# A minibinder along a β-strand of a Pseudomonas ketoacyl synthase domain

The surface this binder covers is a β-strand with a largely nonpolar patch on either side, one formed by a single helix and the other by helices and loops. It belongs to a Pseudomonas beta-ketoacyl synthase N-terminal domain-containing protein. All structures and outcomes here are computed predictions, and none has been tested experimentally.

Target sequence: MKILDRAHASNFTYNDLDEGLRKGLKSADPSVYSVLSSVSELYLKYRERLDPVRAQVGFIYYGNAYPKTTTDRIVEGLASKDRVSPSDFINANAGAATSICCTRYGFQGPTLVLTMPGRDVQAIARGLADYWLATGQADYLFLVEAQTDSVEVLQVSTELLQRASAHFH

Starting binder, 80 residues: GLKAVDEHAEEYLEIAKKFLSLPVEDAVEYLDEVKKELSEEVGEKVSVSIFIRDLDDDKKLIGFGFQAGNNFYYAIAIKS

Modelled complex:
Amino acid sequence: MKILDRAHASNFTYNDLDEGLRKGLKSADPSVYSVLSSVSELYLKYRERLDPVRAQVGFIYYGNAYPKTTTDRIVEGLASKDRVSPSDFINANAGAATSICCTRYGFQGPTLVLTMPGRDVQAIARGLADYWLATGQADYLFLVEAQTDSVEVLQVSTELLQRASAHFH
Amino acid sequence: GLKAVDEHAEEYLEIAKKFLSLPVEDAVEYLDEVKKELSEEVGEKVSVSIFIRDLDDDKKLIGFGFQAGNNFYYAIAIKS
Repeated sequence: MKILDRAHASNFTYNDLDEGLRKGLKSADPSVYSVLSSVSELYLKYRERLDPVRAQVGFIYYGNAYPKTTTDRIVEGLASKDRVSPSDFINANAGAATSICCTRYGFQGPTLVLTMPGRDVQAIARGLADYWLATGQADYLFLVEAQTDSVEVLQVSTELLQRASAHFH
Repeated sequence: GLKAVDEHAEEYLEIAKKFLSLPVEDAVEYLDEVKKELSEEVGEKVSVSIFIRDLDDDKKLIGFGFQAGNNFYYAIAIKS
């Protein structure tokens, strides 16, 4: 696979988003702002290549960026009541950032969300991205890494990927 | 609409535990296989989510979910 470009966003808030991106996101999970900003930057730059093949644009989100409050509620609820609300699980796991980006830009290729620690998660995510590009399940893929650093600052690194042979036209 | 906790919770949690036990190359192939098998079962494209957080005392919060259309199926537990 070939990396076409990269974007980065760090700890964005609702007010850090470009005004045209904000609609409907006032109460979104904090990771949404940084992810959407970095994906939007790459989408706008490459839209002439992406728009004809939206059905074949994949999306992988991975990293250890946990919504702290939601995760703490899940742990407490399991310990005290042996239950978890669907909205808490979705906010912690279902990749709200992934869903918002794919819905907004019409990406219908394969998707994966791996919210977990460990250095092997990047290798797994890159391996699956390469496999999906190589087998034609995707023409392009957004690979999003979301990590919280040692001072709890969210760092989002987004790569736009292409199958290496596809750049020959 | 969104779906609550699925009665197949043990099966979903076993998927996440197996994923955690595999070396990188096998884990890649396994995730693609799981996606295809679930998609075949529900008759739609699926989006897979795995959530793992290390907790105190060598415990883990382990979650598995997938979305098919407007339905989301999931299981989550604390494991040692």

The binder's first strand pairs with the target strand at Val113 and Thr115. Its helices lie against target Ile124, Tyr131 and Trp132, while its sheet reaches across to Ile74, Leu78 and Phe89. Each round makes one substitution in the binder and is compared with the running best, initially the starting design.

## The second helix and the paired strand

Round 1 makes p.Asp32Gly in the binder's second helix, where the aspartate lies against target Tyr131 and hydrogen-bonds to Trp132. Computed binding goes down. Glycine holds no steady contact, and a new one between binder Leu20 and target Met116 does not compensate. The likely costs are the missing side chain and glycine's poor support for a helix.

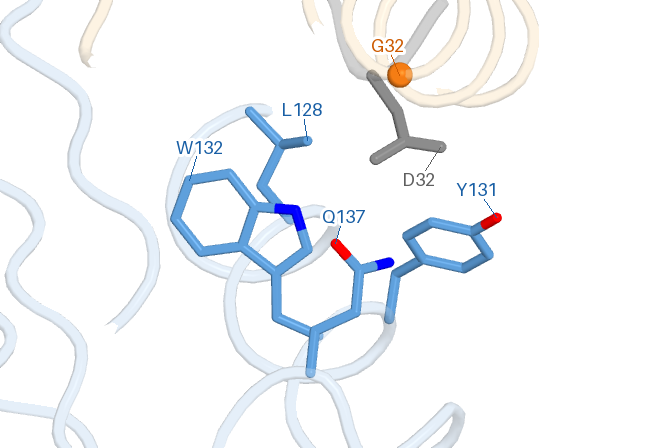
The p.Asp32Gly site near target Tyr131 and Trp132, with the old side chain gray, the new residue orange and target residues blue. Each close-up shows one of several predicted models, with close polar atoms joined by dashes; the text goes by what most predictions agree on, which may be fewer bonds.

Round 2, p.Ile50Gln, changes the middle of the paired strand. The isoleucine's backbone hydrogen-bonds to target Val113 and Thr115, and its side chain rests on Leu114. The variant ranks far worse, and the model cannot place it on the target with confidence. Glutamine could make the same backbone bonds, so I suspect the trouble is a polar amide in a greasy site.

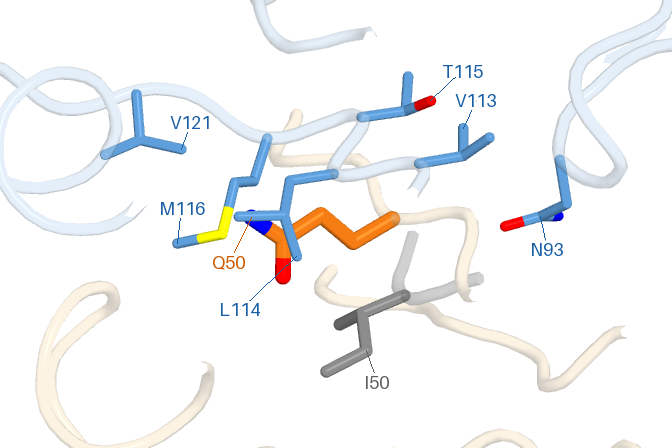
The p.Ile50Gln variant laid onto the earlier pose, near target Val113, Leu114 and Thr115.

Next door, round 3 tries p.Phe51Leu, replacing a ring that touches target Tyr66, Ala92, Asn93 and Thr115. This is predicted to bind much more weakly. Leucine keeps Tyr66 and Thr115 but loses Ala92 and Asn93, suggesting that it takes a broad ring to span this hollow.

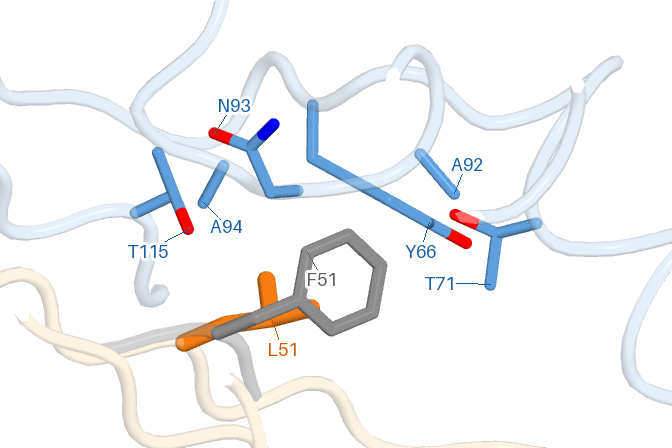
A close-up of p.Phe51Leu with target Tyr66, Ala92, Asn93 and Thr115.

In round 4, p.Ser49Thr adds a methyl group to a strand residue that only grazes target Asn93 and Val113. Computed binding drops sharply. Threonine settles against Val113, while binder Ala27 loses touch with target Ile124. Perhaps the methyl crowds the pairing and shifts the binder, though the contact changes are modest for such a loss.

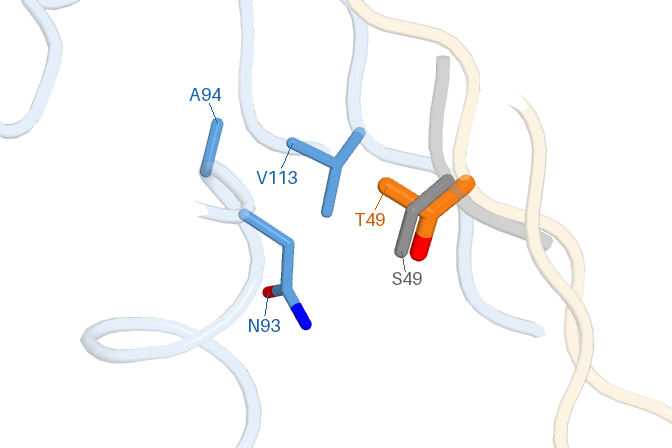
The p.Ser49Thr site beside target Asn93 and Val113.

## Around the strand pairing

Round 5 brings p.Phe64Tyr to the binder's second strand, where the ring just brushes target Phe89. It is expected to hurt badly. Tyrosine brushes Phe89 in the same way, so the contacts offer no explanation. The hydroxyl may disturb the binder's own packing.

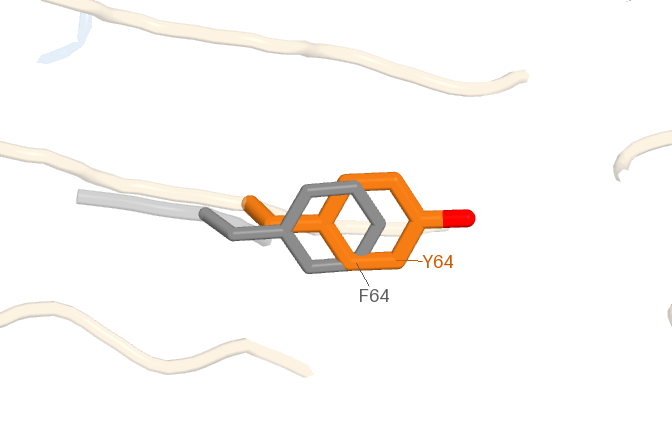
A close-up of p.Phe64Tyr, with no target residue near enough to draw.

With p.Ala27Leu, round 6 enlarges a second-helix residue that sits against target Ile124. The design ranks worse. Leucine meets the same partner and finds no other, so the extra bulk probably strains a space that alanine already fills.

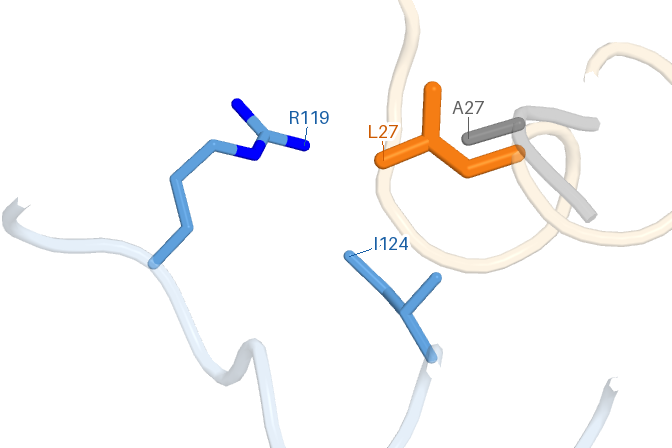
The p.Ala27Leu site with target Arg119 and Ile124.

Round 7 returns to the paired strand with p.Ile52Val. This isoleucine makes a backbone hydrogen bond with target Thr115 and leans on Met116. Computed binding falls steeply. Valine is only one carbon smaller, yet it keeps no steady contact, even through its backbone. The longer side chain may be what holds this end of the strand in place.

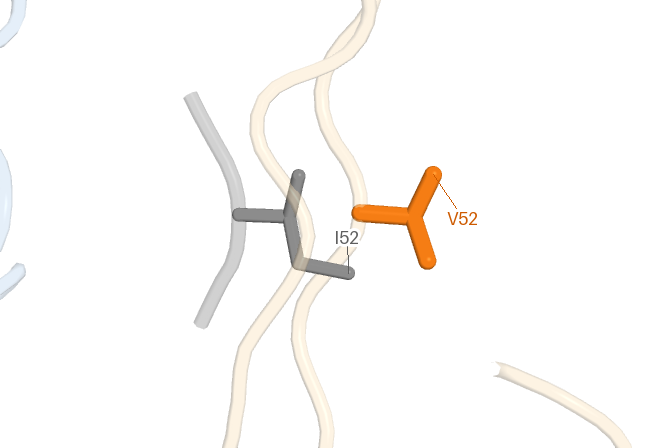
A close-up of p.Ile52Val with the old binder laid onto the new pose and no target residue near enough to draw.

Round 8 makes p.Lys45Asn in the loop leading into that strand, where lysine hydrogen-bonds to the backbone of target Gln108. The variant is predicted to bind more tightly and becomes the running best, so Asn45 is carried forward. The asparagine has no steady target contact, but binder Ser49 gains a hydrogen bond to target Asn93. The benefit may be indirect, since asparagine suits turns and could let the strand seat better.

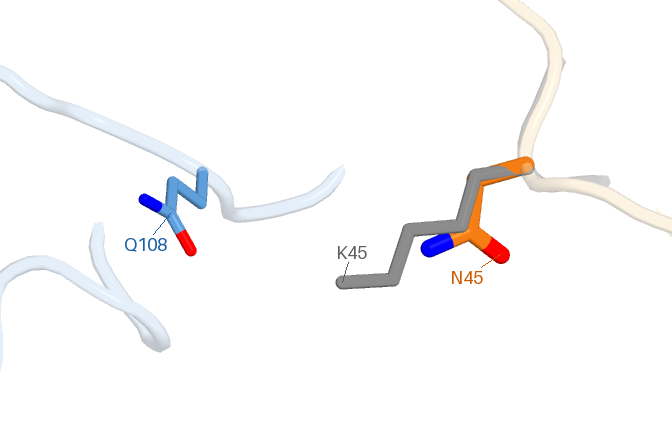
The p.Lys45Asn site next to target Gln108.

## The flanking patches and the strand between them

Round 9, p.Tyr74Gln, moves to the binder's third strand. The tyrosine lies against target Pro86 and Phe89 and hydrogen-bonds to the backbone of Val84. Computed binding goes down. Glutamine retains only Phe89, and new contacts elsewhere, from binder Arg53 to target Thr71 and binder Leu61 to target Val75, fall short of compensating. Tyrosine seems to fit by combining a flat nonpolar face with a far-reaching hydroxyl.

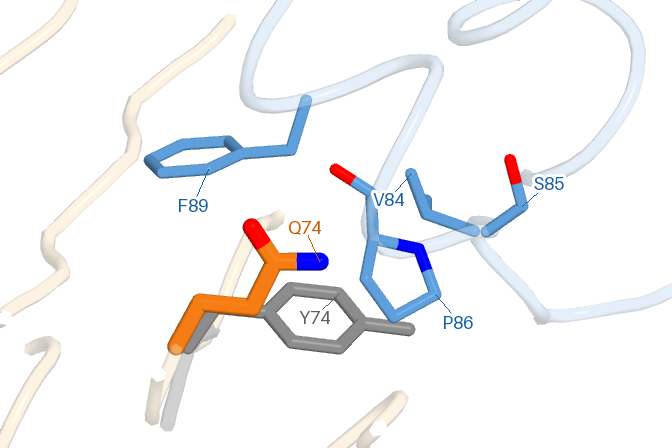
A close-up of p.Tyr74Gln with target Val84, Pro86 and Phe89.

On the opposite flank, round 10 tries p.Val24Pro at the start of the binder's second helix, where valine touches target Asp120, Ala123 and Ile124. This ranks worse. Proline keeps only Asp120, and binder Phe51 loses target Tyr66. Proline is often tolerated at a helix start, so the lost nonpolar packing is the likelier cause.

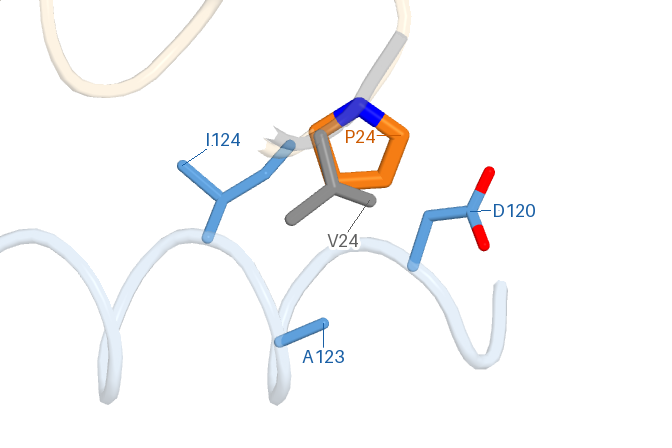
The p.Val24Pro site against target Asp120, Ala123 and Ile124.

Round 11, p.Ile50Arg, revisits the isoleucine that pairs with target Val113 and Thr115 and covers Leu114. The variant is predicted to bind far more weakly, and again no reliable placement emerges. Arginine and glutamine are both polar and lack isoleucine's strand-favoring β-branch, which points to a need for a compact hydrophobic residue here.

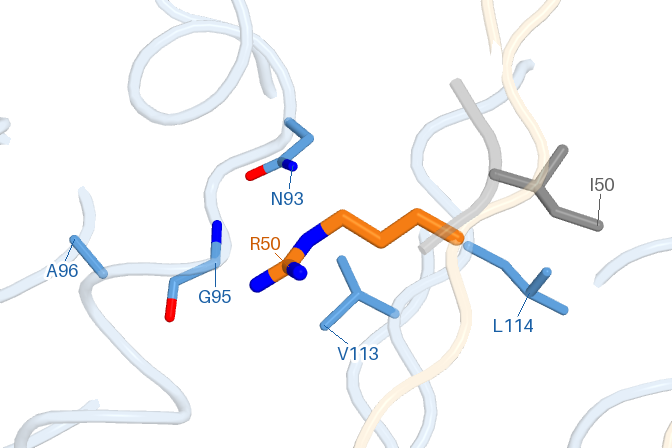
The p.Ile50Arg variant laid onto the earlier pose, near target Asn93, Val113 and Leu114.

Round 12 makes p.Arg53Gln farther along the strand. In the running best, this arginine hydrogen-bonds to target Tyr66 and lies against both that residue and Thr71. Computed binding goes down a long way. Glutamine still touches Tyr66 but loses the hydrogen bond and Thr71. Binder Ser49 and Phe51 also let go of target Asn93 and Tyr66, respectively. Arginine's reach and flat guanidinium group plausibly steady this part of the interface.

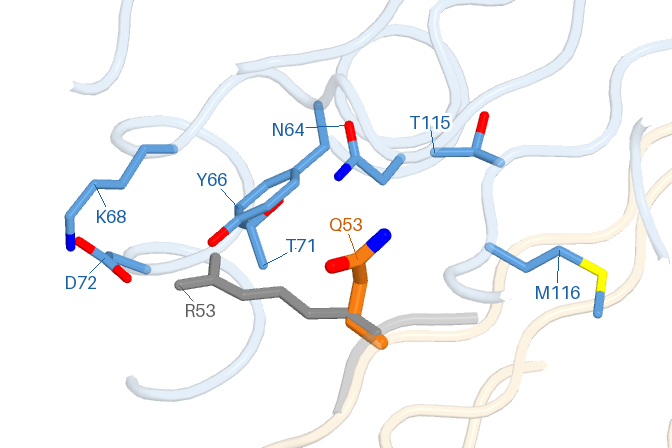
A close-up of p.Arg53Gln with target Tyr66, Thr71 and Thr115.

## The rim of the interface

In round 13, p.Leu20Ile alters a residue of the binder's first helix that makes glancing contact with target Met116. The substitution is expected to hurt. Isoleucine has no steady target contact, and binder Ser49 loses its bond to target Asn93. These small changes explain little, although a β-branched residue may sit less comfortably in the helix.

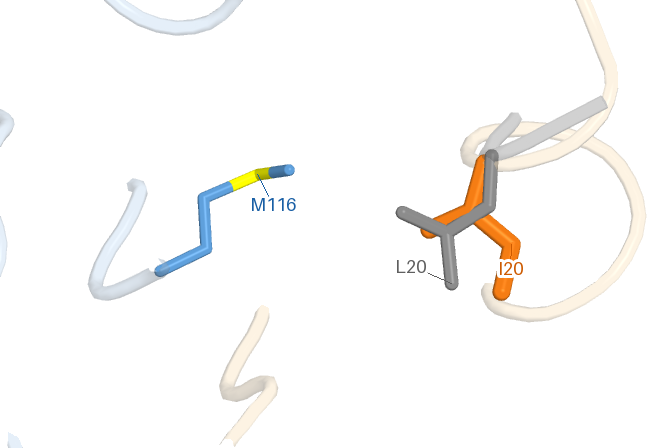
The p.Leu20Ile site near target Met116.

Round 14 introduces p.Ile78Thr in the binder's third strand, where isoleucine meets target Val75 and Leu78. Computed binding is essentially unchanged, and the running best keeps its isoleucine. Threonine only skims target Leu78, and the bond from binder Ser49 to target Asn93 is again absent. This edge position is probably exposed enough to accept a small polar residue.

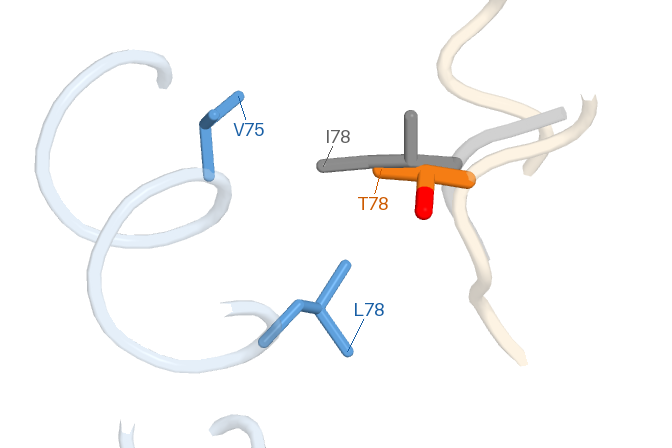
A close-up of p.Ile78Thr with target Val75 and Leu78.

Round 15 tries p.Lys35Phe in the binder's second helix, where the lysine now lies along target Pro110 and Trp132. Computed binding goes up, and this becomes the running best. Phenylalanine keeps both partners, presumably offering their rings a better nonpolar surface than a flexible, charged chain does. Binder Asn45 also gains a hydrogen bond to the backbone of target Gln108. The bond from binder Ser49 to target Asn93 disappears, so an improvement evidently does not require it.

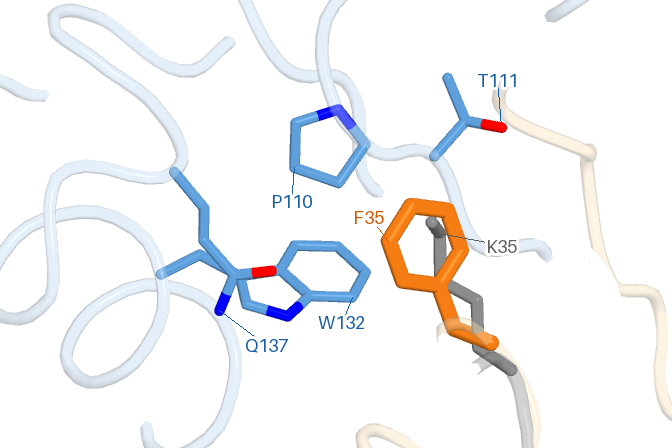
The p.Lys35Phe site beside target Pro110 and Trp132.

## What the target wants

The best design overall carries p.Lys35Phe and p.Lys45Asn. It ranks better than the start, and its interface is predicted with confidence.

Final binder: GLKAVDEHAEEYLEIAKKFLSLPVEDAVEYLDEVFKELSEEVGENVSVSIFIRDLDDDKKLIGFGFQAGNNFYYAIAIKS

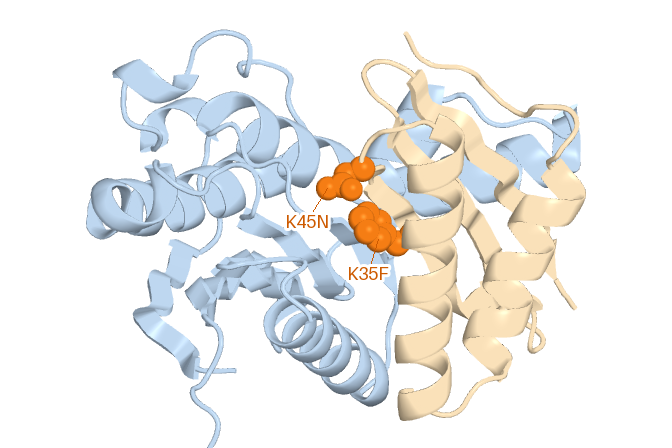
The final complex, with the target pale blue, the binder pale orange and the side chains that differ from the start as orange spheres.

The predictions favor, above all, an intact strand pairing with target Val113 and Thr115. Along it, the binder does best with a small serine at 49, isoleucines at 50 and 52 to cover target Leu114 and Met116, a broad aromatic ring at 51 and a long arginine at 53.

On one flank, they favor binder Val24 and a small Ala27 against target Ile124, with Asp32 hydrogen-bonding to Trp132 and Phe35 lying against Pro110 and Trp132. On the other, binder Tyr74 supplies both a ring and a hydrogen bond to the target loop at Val84 to Pro86. Asparagine is preferred to lysine in the binder loop at 45, while position 78 tolerates threonine.

The predictions argue against polar residues at binder position 50, shorter side chains at 51 to 53, added bulk at 27 or 49, glycine at 32 and proline at 24. Even conservative substitutions at binder Leu20 and Phe64, which hardly meet the target, lower computed binding, so light contact does not mean a position is free to change.